# Reading a Nanobody Interface on a Phage Tail Protein

The target is a bacterial phage tail protein, possibly one domain of it.

Target sequence: MAVGQTAKLVEARHKIGAGTSATVKLQKNGVDITGFTAISVTTTAALTNPADVALAAGDYIQPIVTAVFGTPKNMSFTVALEYVQAGA

Starting nanobody sequence: QVQLVESGGGLVQAGGSLRLSCAASGRTSSIDAMGWFRQAPGKEREFVAAIIWINGDTYYADSVKGRFTISRDNAKNTVYLQMNSLKPEDTAVYYCAALVEYRGSMDQPEGLNYWGQGTQVTVSS

A model of the two together, with the target as the first chain:
């Protein structure tokens, strides 16, 4: 992320290809992100979009599968970022 | 460390009901899921029901759907298993289990990292 540029995490899109479910959380810099702490990921494509999460240069987002049921396979998990330019 | 204590087991007639409780203590803020397994003599431990702690999603083995209900009381760190319409084939030792801090499978015994001591449920004909 460029100096003087901020970003926000706005949504996660998710699905599994087979099985029943996986529960996923997102962390920022190793700390749970409110609204993304127990995402239910099933064979139905869905999105999770609670309040936006501010990100700064050097921050990292990590998805963690915390529980599975019914042998889920082939997870797709995508996060959307929006960049916000600092004042000109 | 998490400790799990089951209660509520006993002897009941077929068609009857029991409610099992499992209280968690210790570092309970890290619990991701809790659930129940059972083991009949000579058989492997099998999944019964589970609940995701934060979002309340529930899962059941097909053999108990419609008869058993898992629920939780977050303030007491306790899960319950309401068992209705009990059958002799439900006779088993019932174990509470928890998934704490690490990835695991809720429907396979090797996927859980904390276990209670078990409570006997006996359903007579």
């Amino acid at each position: 992320m460029a100096v003087g540029q901020t970003a926000k995490l706005v949504e996660a899109r998710h699905k599994i290809g087979a099985g029943t479910s996986a529960t996923v959380k997102l962390q920022k810099n190793g700390v749970d992100i409110t609204g993304f702490t127990a995402i239910s990921v099933t064979t139905t494509a869905a999105l999770t979009n609670p309040a936006d999460v501010a990100l700064a240069a050097g921050d990292y987002i990590q998805p963690i599968v915390t529980a599975v049921f019914g042998t889920p396979k082939n997870m797709s998990f995508t996060v959307a970022l929006e960049y916000v330019q600092a004042g000109a | 460390q998490v400790q799990l204590v089951e209660s509520g087991g006993g002897l009941v007639q077929a068609g009857g009901s029991l409610r099992l409780s499992c209280a968690a203590s210790g570092r309970t803020s890290s619990i991701d899921a809790m659930g129940w397994f059972r083991q009949a003599p000579g058989k492997e431990r099998e999944f019964v029901a589970a609940i995701i702690w934060i979002n309340g999603d529930t899962y059941y083995a097909d053999s108990v759907k419609g008869r058993f209900t898992i629920s939780r009381d977050n303030a007491k760190n306790t899960v319950y298993l309401q068992m209705n319409s009990l059958k002799p084939e439900d006779t088993a030792v019932y174990y509470c289990a928890a998934l704490v801090e690490y990835r695991g499978s809720m429907d396979q015994p090797e996927g859980l990292n904390y276990w209670g001591q078990g409570t006997q449920v006996t359903v007579s004909s």

Every structure and every effect on binding described here is the output of a computer model, and nothing has been tested in the laboratory.

## CDR3 at Ala67 and CDR2 at Ser40

What happens when phenylalanine goes in place of Leu99? Residues are numbered sequentially along each chain. In the parent sequence, Leu99 sits in the binder's CDR3 and packs against the target's Ala67.

Result: the candidate is predicted to bind more weakly, and the parent sequence stays as it is. The model settles on no pose clear enough to show new contacts. A likely reason is size: the aromatic ring is bulkier than leucine's side chain and may not fit beside Ala67.

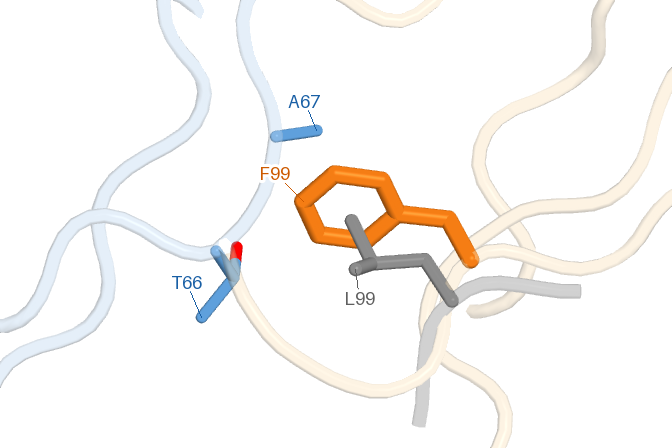
Phenylalanine in place of Leu99, with the old side chain gray, the new one orange and the target's Thr66 and Ala67 blue. Each close-up shows one of several predicted models, with close polar atoms joined by dashes; the text follows the consensus of the predictions, so the two can differ.

Can glutamine in place of Asp57 do the same job? Asp57, in the binder's CDR2, hydrogen-bonds to the target's Ser40.

Result: this swap is predicted to be deleterious, so the parent sequence is unchanged. No reliable pose emerges to show where Gln57 goes. Glutamine is longer than aspartate and uncharged, and either difference may cost the contact with Ser40.

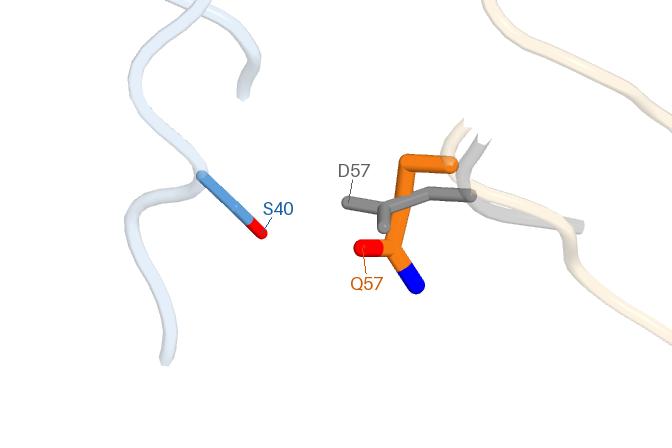
Glutamine in place of Asp57, shown with the target's Ser40.

## The Far Side of CDR3, and Along CDR2

Does one extra carbon matter if glutamate goes in place of Asp107? This CDR3 aspartate packs on the target's Phe69, and its side chain hydrogen-bonds to the backbone of Gly70.

Result: predicted binding is improved, and the parent sequence now carries Glu107. The new side chain keeps both contacts. Around it, Ala50 now packs on Phe69 and Tyr102 on Val65, while Gly104 loses its backbone hydrogen bond with Val68 and Met106 its packing on Ala67. Keeping the negative charge probably preserves the contacts, but this mixed picture does not explain the gain.

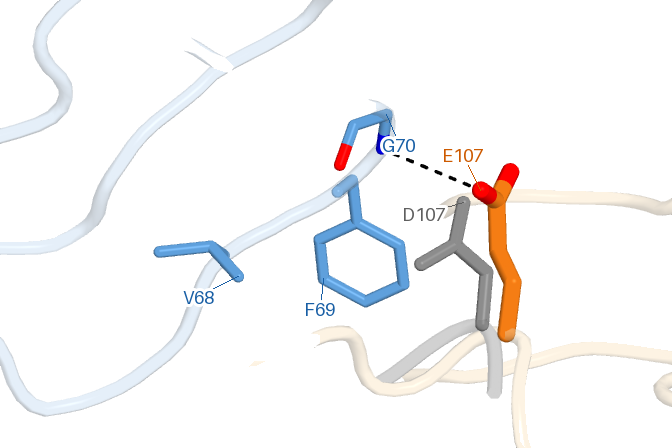
Glutamate in place of Asp107, shown with the target's Val68, Phe69 and Gly70.

What if two small polar residues arrive together, serine in place of Asp57 and serine in place of Gly104? Asp57 still hydrogen-bonds to Ser40; Gly104, in CDR3, only grazes Val68.

Result: there is a large predicted loss, and neither swap is kept. The model offers no dependable pose. Serine is shorter than aspartate and uncharged, which may weaken the link to Ser40, but the pair cannot show how much each swap contributes.

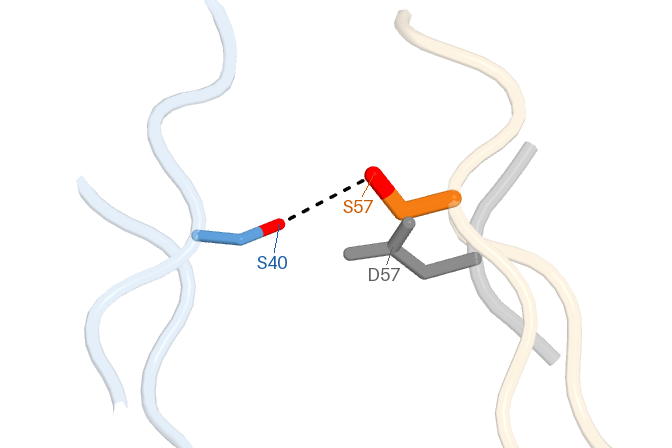
Serine in place of Asp57, shown with the target's Ser40.

How does CDR2 respond to valine in place of Ala50 plus aspartate in place of Tyr59? Ala50 packs on the target's Phe69. Tyr59 packs on Thr20, Ser21 and Phe69, and also hydrogen-bonds to Ser21.

Result: the candidate is predicted to bind far more weakly, and the parent sequence stands. Again the model commits to no pose. Aspartate lacks tyrosine's aromatic ring, a plausible cost next to Phe69, though the valine may share the blame.

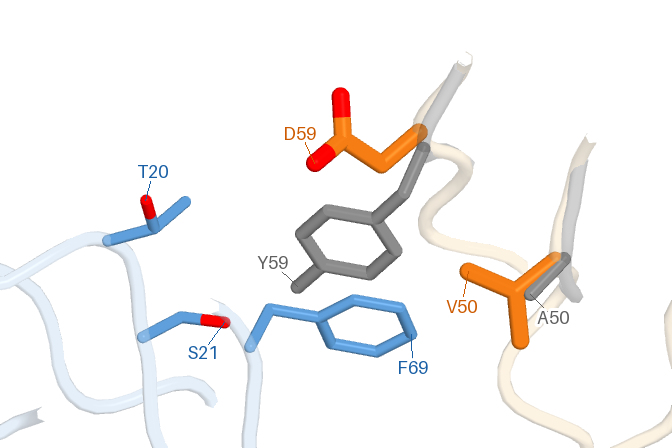
Aspartate in place of Tyr59 and valine in place of Ala50, laid onto the pose of the earlier design, with the target's Thr20, Ser21 and Phe69.

Should a greasy side chain face a threonine, or would aspartate in place of Ile54 do better? Ile54, in CDR2, packs on the target's Thr37 and Ala38.

Result: the swap is predicted to be beneficial, and Asp54 joins the parent sequence. The packing gives way to a hydrogen bond with Thr37. Threonine carries a hydroxyl group, so a polar partner probably suits it better than a purely greasy one.

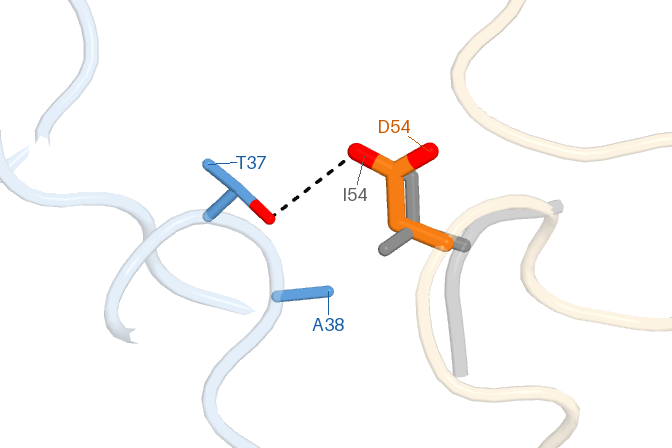
Aspartate in place of Ile54, shown with the target's Thr37 and Ala38.

## The Middle and End of CDR3

Is the hydroxyl group at position 105 needed, or will alanine in place of Ser105 serve? This CDR3 serine makes only glancing contact with the target's Val68, Phe69 and Gly70.

Result: predicted binding is unchanged, so the swap is not carried forward. Ala105 still brushes Val68. Gly104 regains its backbone hydrogen bond with Val68 and Ile52 packs on Thr23, while Ala50, Tyr59 and Tyr102 each give up a contact. Removing a hydroxyl that made no clear bond probably costs little.

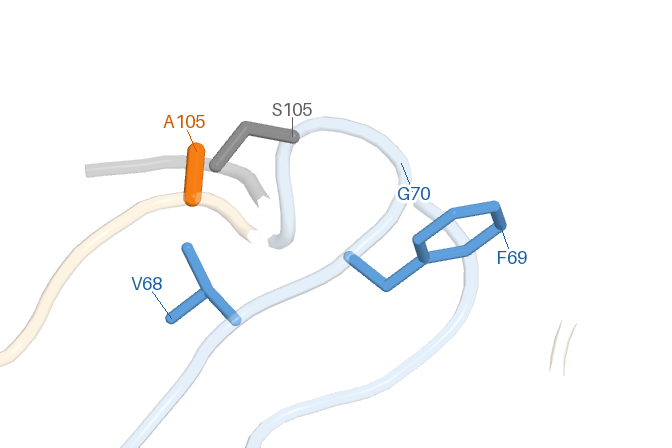
Alanine in place of Ser105, shown with the target's Val68, Phe69 and Gly70.

What if the same alanine in place of Ser105 is joined by tyrosine in place of Leu112? Leu112 lies near the end of CDR3 and has no steady contact with the target.

Result: this pair brings a predicted gain, and both swaps enter the parent sequence. Tyr112 does not reach the target steadily either. Ile52 gains packing on Thr23, but Ala50, Tyr59 and Leu99 each lose a contact. Since the alanine alone is neutral, the gain depends on Tyr112, alone or in combination; the contacts do not say why.

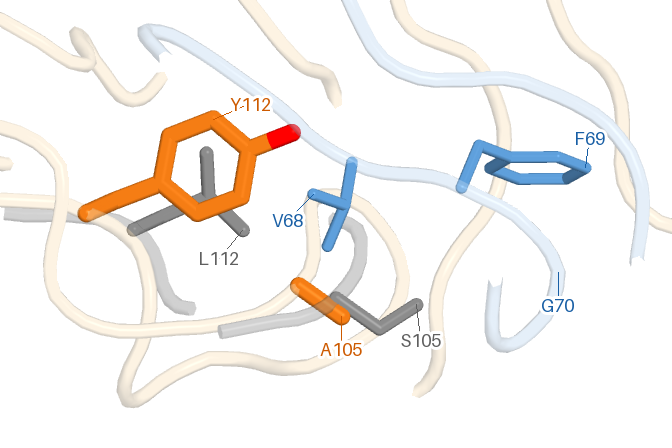
Alanine in place of Ser105 and tyrosine in place of Leu112, shown with the target's Val68, Phe69 and Gly70.

Can a rigid residue hold the middle of the loop, with proline in place of Met106? Met106 packs on the target's Ala67, Val68 and Phe69, and its backbone hydrogen-bonds with the backbone of Val68.

Result: the swap is predicted to be strongly deleterious, and the parent sequence keeps Met106. No trustworthy pose comes back. Proline is shorter and stiffer than methionine, so it probably disturbs both the packing and the backbone pairing.

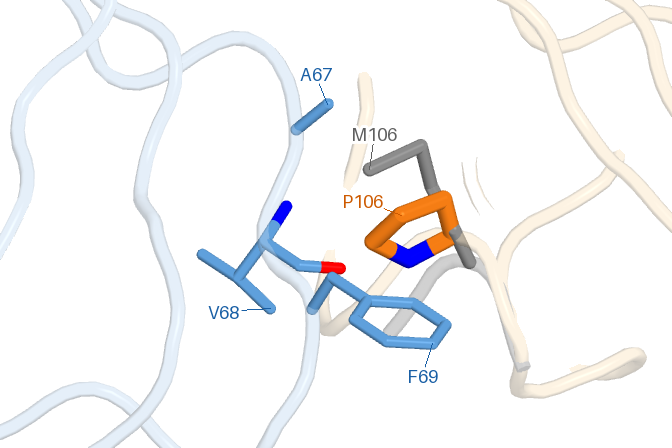
Proline in place of Met106, laid onto the pose of the earlier design, with the target's Ala67, Val68 and Phe69.

## Asn55 at Ala38, and Leu99 with Tyr102

What does proline in place of Asn55 do to CDR2? Asn55 packs on the target's Ala38, and its side chain hydrogen-bonds to that residue's backbone.

Result: predicted binding is greatly reduced, and the swap is dropped. Pro55 merely grazes Ala38, and neighbouring Asp54 loses its hydrogen bond to Thr37. Proline's side chain has no polar group, so it cannot replace asparagine's hydrogen bond.

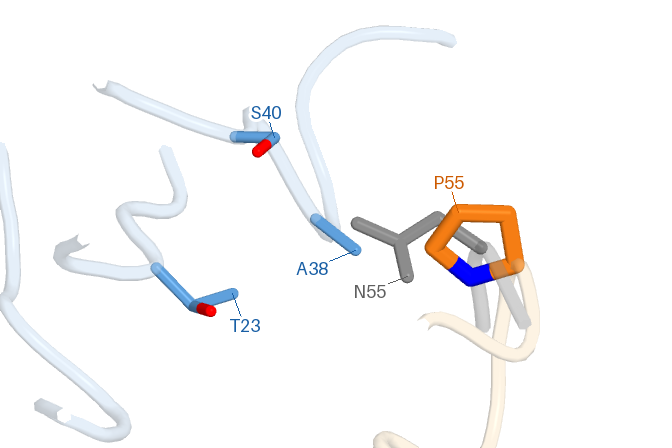
Proline in place of Asn55, shown with the target's Thr23, Ala38 and Ser40.

Does the shape of a greasy side chain matter when isoleucine goes in place of Leu99? In the current parent sequence, Leu99 only lightly touches Thr66 and Ala67.

Result: the swap is predicted to be neutral, and leucine stays. Ile99 makes the same light contacts. Gly104 gains a backbone hydrogen bond with Val68, while Tyr102 loses its packing on Thr66 and Val68. Leucine and isoleucine are alike in size and greasiness, which fits the even outcome.

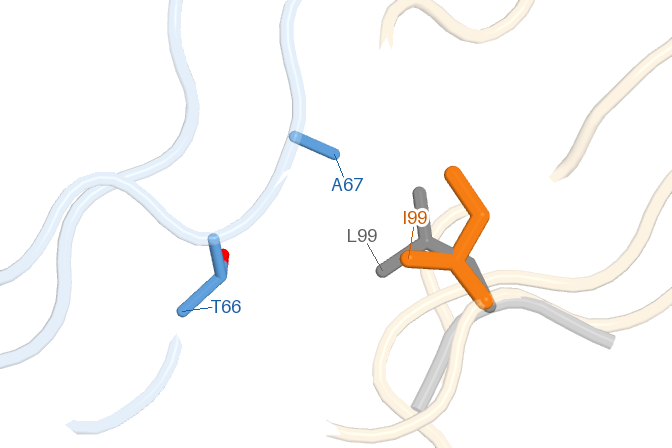
Isoleucine in place of Leu99, shown with the target's Thr66 and Ala67.

How much rests on this stretch of CDR3 if glutamine goes in place of Leu99 and glycine in place of Tyr102? Leu99 touches Thr66 and Ala67 lightly; Tyr102 packs on Thr66, Ala67 and Val68.

Result: the candidate is predicted to bind more weakly, so neither swap is kept. Gln99 touches what leucine touched, while Gly102 only skims Val65 and Thr66. Losing the tyrosine's ring is a likely cause, but the effect of glutamine is not separated from it.

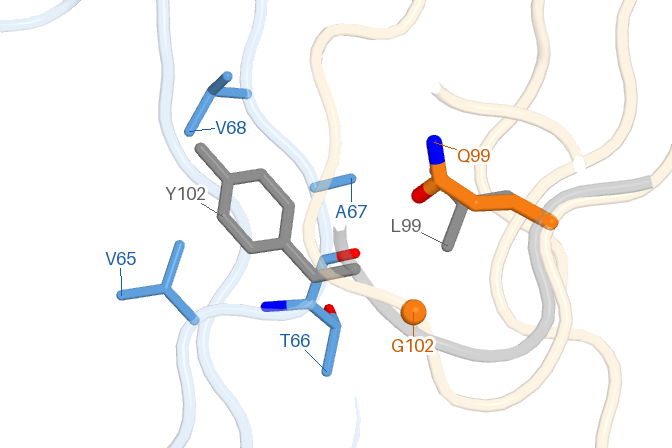
Glycine in place of Tyr102 and glutamine in place of Leu99, shown with the target's Val65, Thr66, Ala67 and Val68.

## Tyr59 and Its CDR2 Neighbours

What remains if glycine goes in place of Tyr59? Tyr59 hydrogen-bonds to the target's Ser21 and packs on Ser21 and Phe69.

Result: there is a large predicted loss, and tyrosine stays. Gly59 just brushes Phe69, and the whole pose shifts: Asp32 leaves Thr66, Phe47 leaves Phe69, and Asn55 picks up a hydrogen bond to Thr23. With no side chain, glycine can supply neither the packing nor the hydrogen bond.

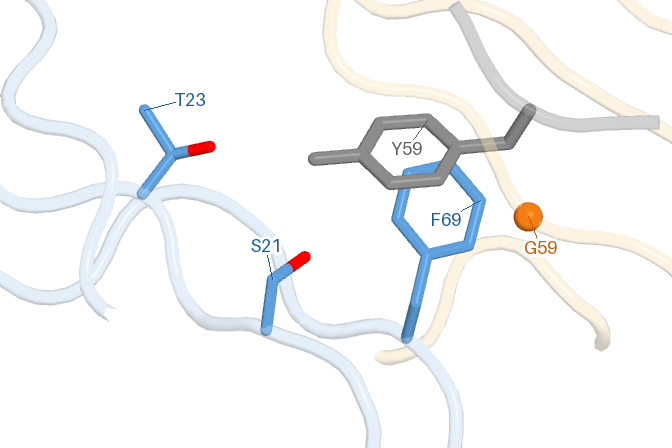
Glycine in place of Tyr59, shown with the target's Ser21, Thr23 and Phe69.

Would a longer polar side chain be enough, with glutamate in place of Tyr59? The tyrosine's contacts with Ser21 and Phe69 are again at stake.

Result: predicted binding is reduced, and the parent sequence is kept. Glu59 still packs on Phe69 but loses Ser21. Ala50 and Ile52 move onto Phe69 as Phe47 leaves it. Glutamate is charged and has no aromatic ring, probably a poorer match for this partly greasy spot.

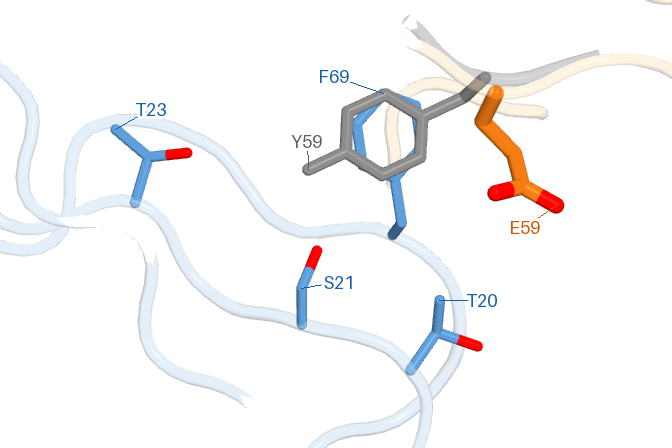
Glutamate in place of Tyr59, shown with the target's Thr20, Ser21, Thr23 and Phe69.

Is packing alone sufficient at position 55, with valine in place of Asn55? Asparagine both packs on Ala38 and hydrogen-bonds to its backbone.

Result: the swap is predicted to be highly deleterious, and asparagine stays. Val55 still packs on Ala38, but the hydrogen bond is gone. Valine's side chain is entirely nonpolar, so the missing bond is the likeliest cost.

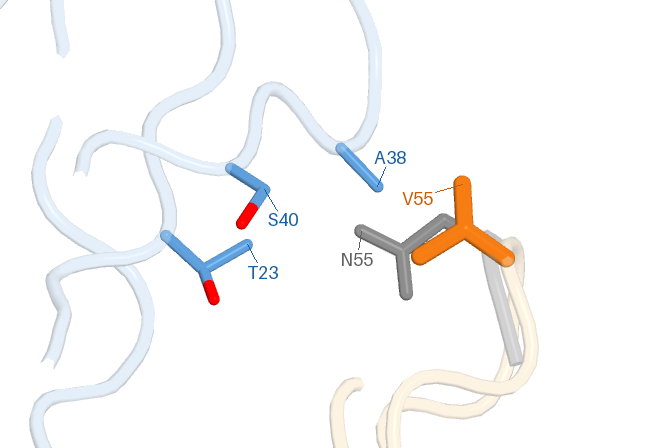
Valine in place of Asn55, shown with the target's Thr23, Ala38 and Ser40.

Can CDR2 absorb glutamate in place of Asp54 together with leucine in place of Tyr59? Asp54 hydrogen-bonds to Thr37; Tyr59 holds Ser21 and Phe69.

Result: the candidate is predicted to bind much more weakly, and neither swap is kept. The model finds no pose it can support. Leucine is greasy but lacks tyrosine's hydroxyl and ring, a plausible part of the loss; the share due to Glu54 is unknown.

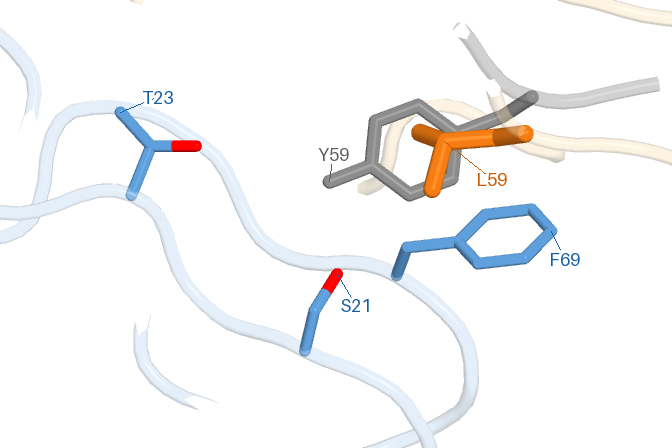
Leucine in place of Tyr59, shown with the target's Ser21, Thr23 and Phe69.

## The Final Design

The overall best design is the starting nanobody with four swaps: Asp54, Ala105, Glu107 and Tyr112. It is predicted to bind far more tightly than the start, in a pose the model holds with moderate confidence.

Final nanobody sequence: QVQLVESGGGLVQAGGSLRLSCAASGRTSSIDAMGWFRQAPGKEREFVAAIIWDNGDTYYADSVKGRFTISRDNAKNTVYLQMNSLKPEDTAVYYCAALVEYRGAMEQPEGYNYWGQGTQVTVSS

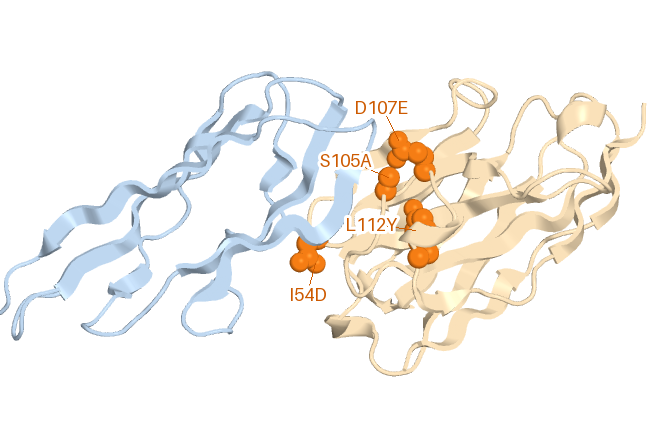
The whole final complex, with the target pale blue, the binder pale orange, and the side chains that differ from the start shown as orange spheres.

## What This Target Wants from a Binder

The predictions favor a CDR2 that offers polar side chains to the target's Ser21, Thr37, Ala38 and Ser40. Asparagine at 55 looks hard to replace, since valine keeps the packing and still fares far worse. Aspartate is favored at 57, and at 54 it improves on isoleucine; glutamate at 54 is tried only alongside another swap. Position 59 favors tyrosine, which combines a ring for Phe69 with a hydrogen bond to Ser21. Glycine and glutamate each fall short there, as do aspartate and leucine in paired swaps.

In CDR3, the predictions favor a flexible, greasy methionine at 106 over proline, and an acidic residue at 107, with glutamate ahead of aspartate. Position 99 accepts leucine or isoleucine, but not the bulkier phenylalanine. Tyrosine at 102 appears useful, though it is tested only in a pair. Tyrosine at 112 helps alongside alanine at 105 without steady target contact, a reminder that a contact list does not explain everything.

What to avoid, on these predictions, is proline at 55 or 106, the loss of the ring at 59, and the exchange of a hydrogen-bonding side chain for a purely greasy one in CDR2.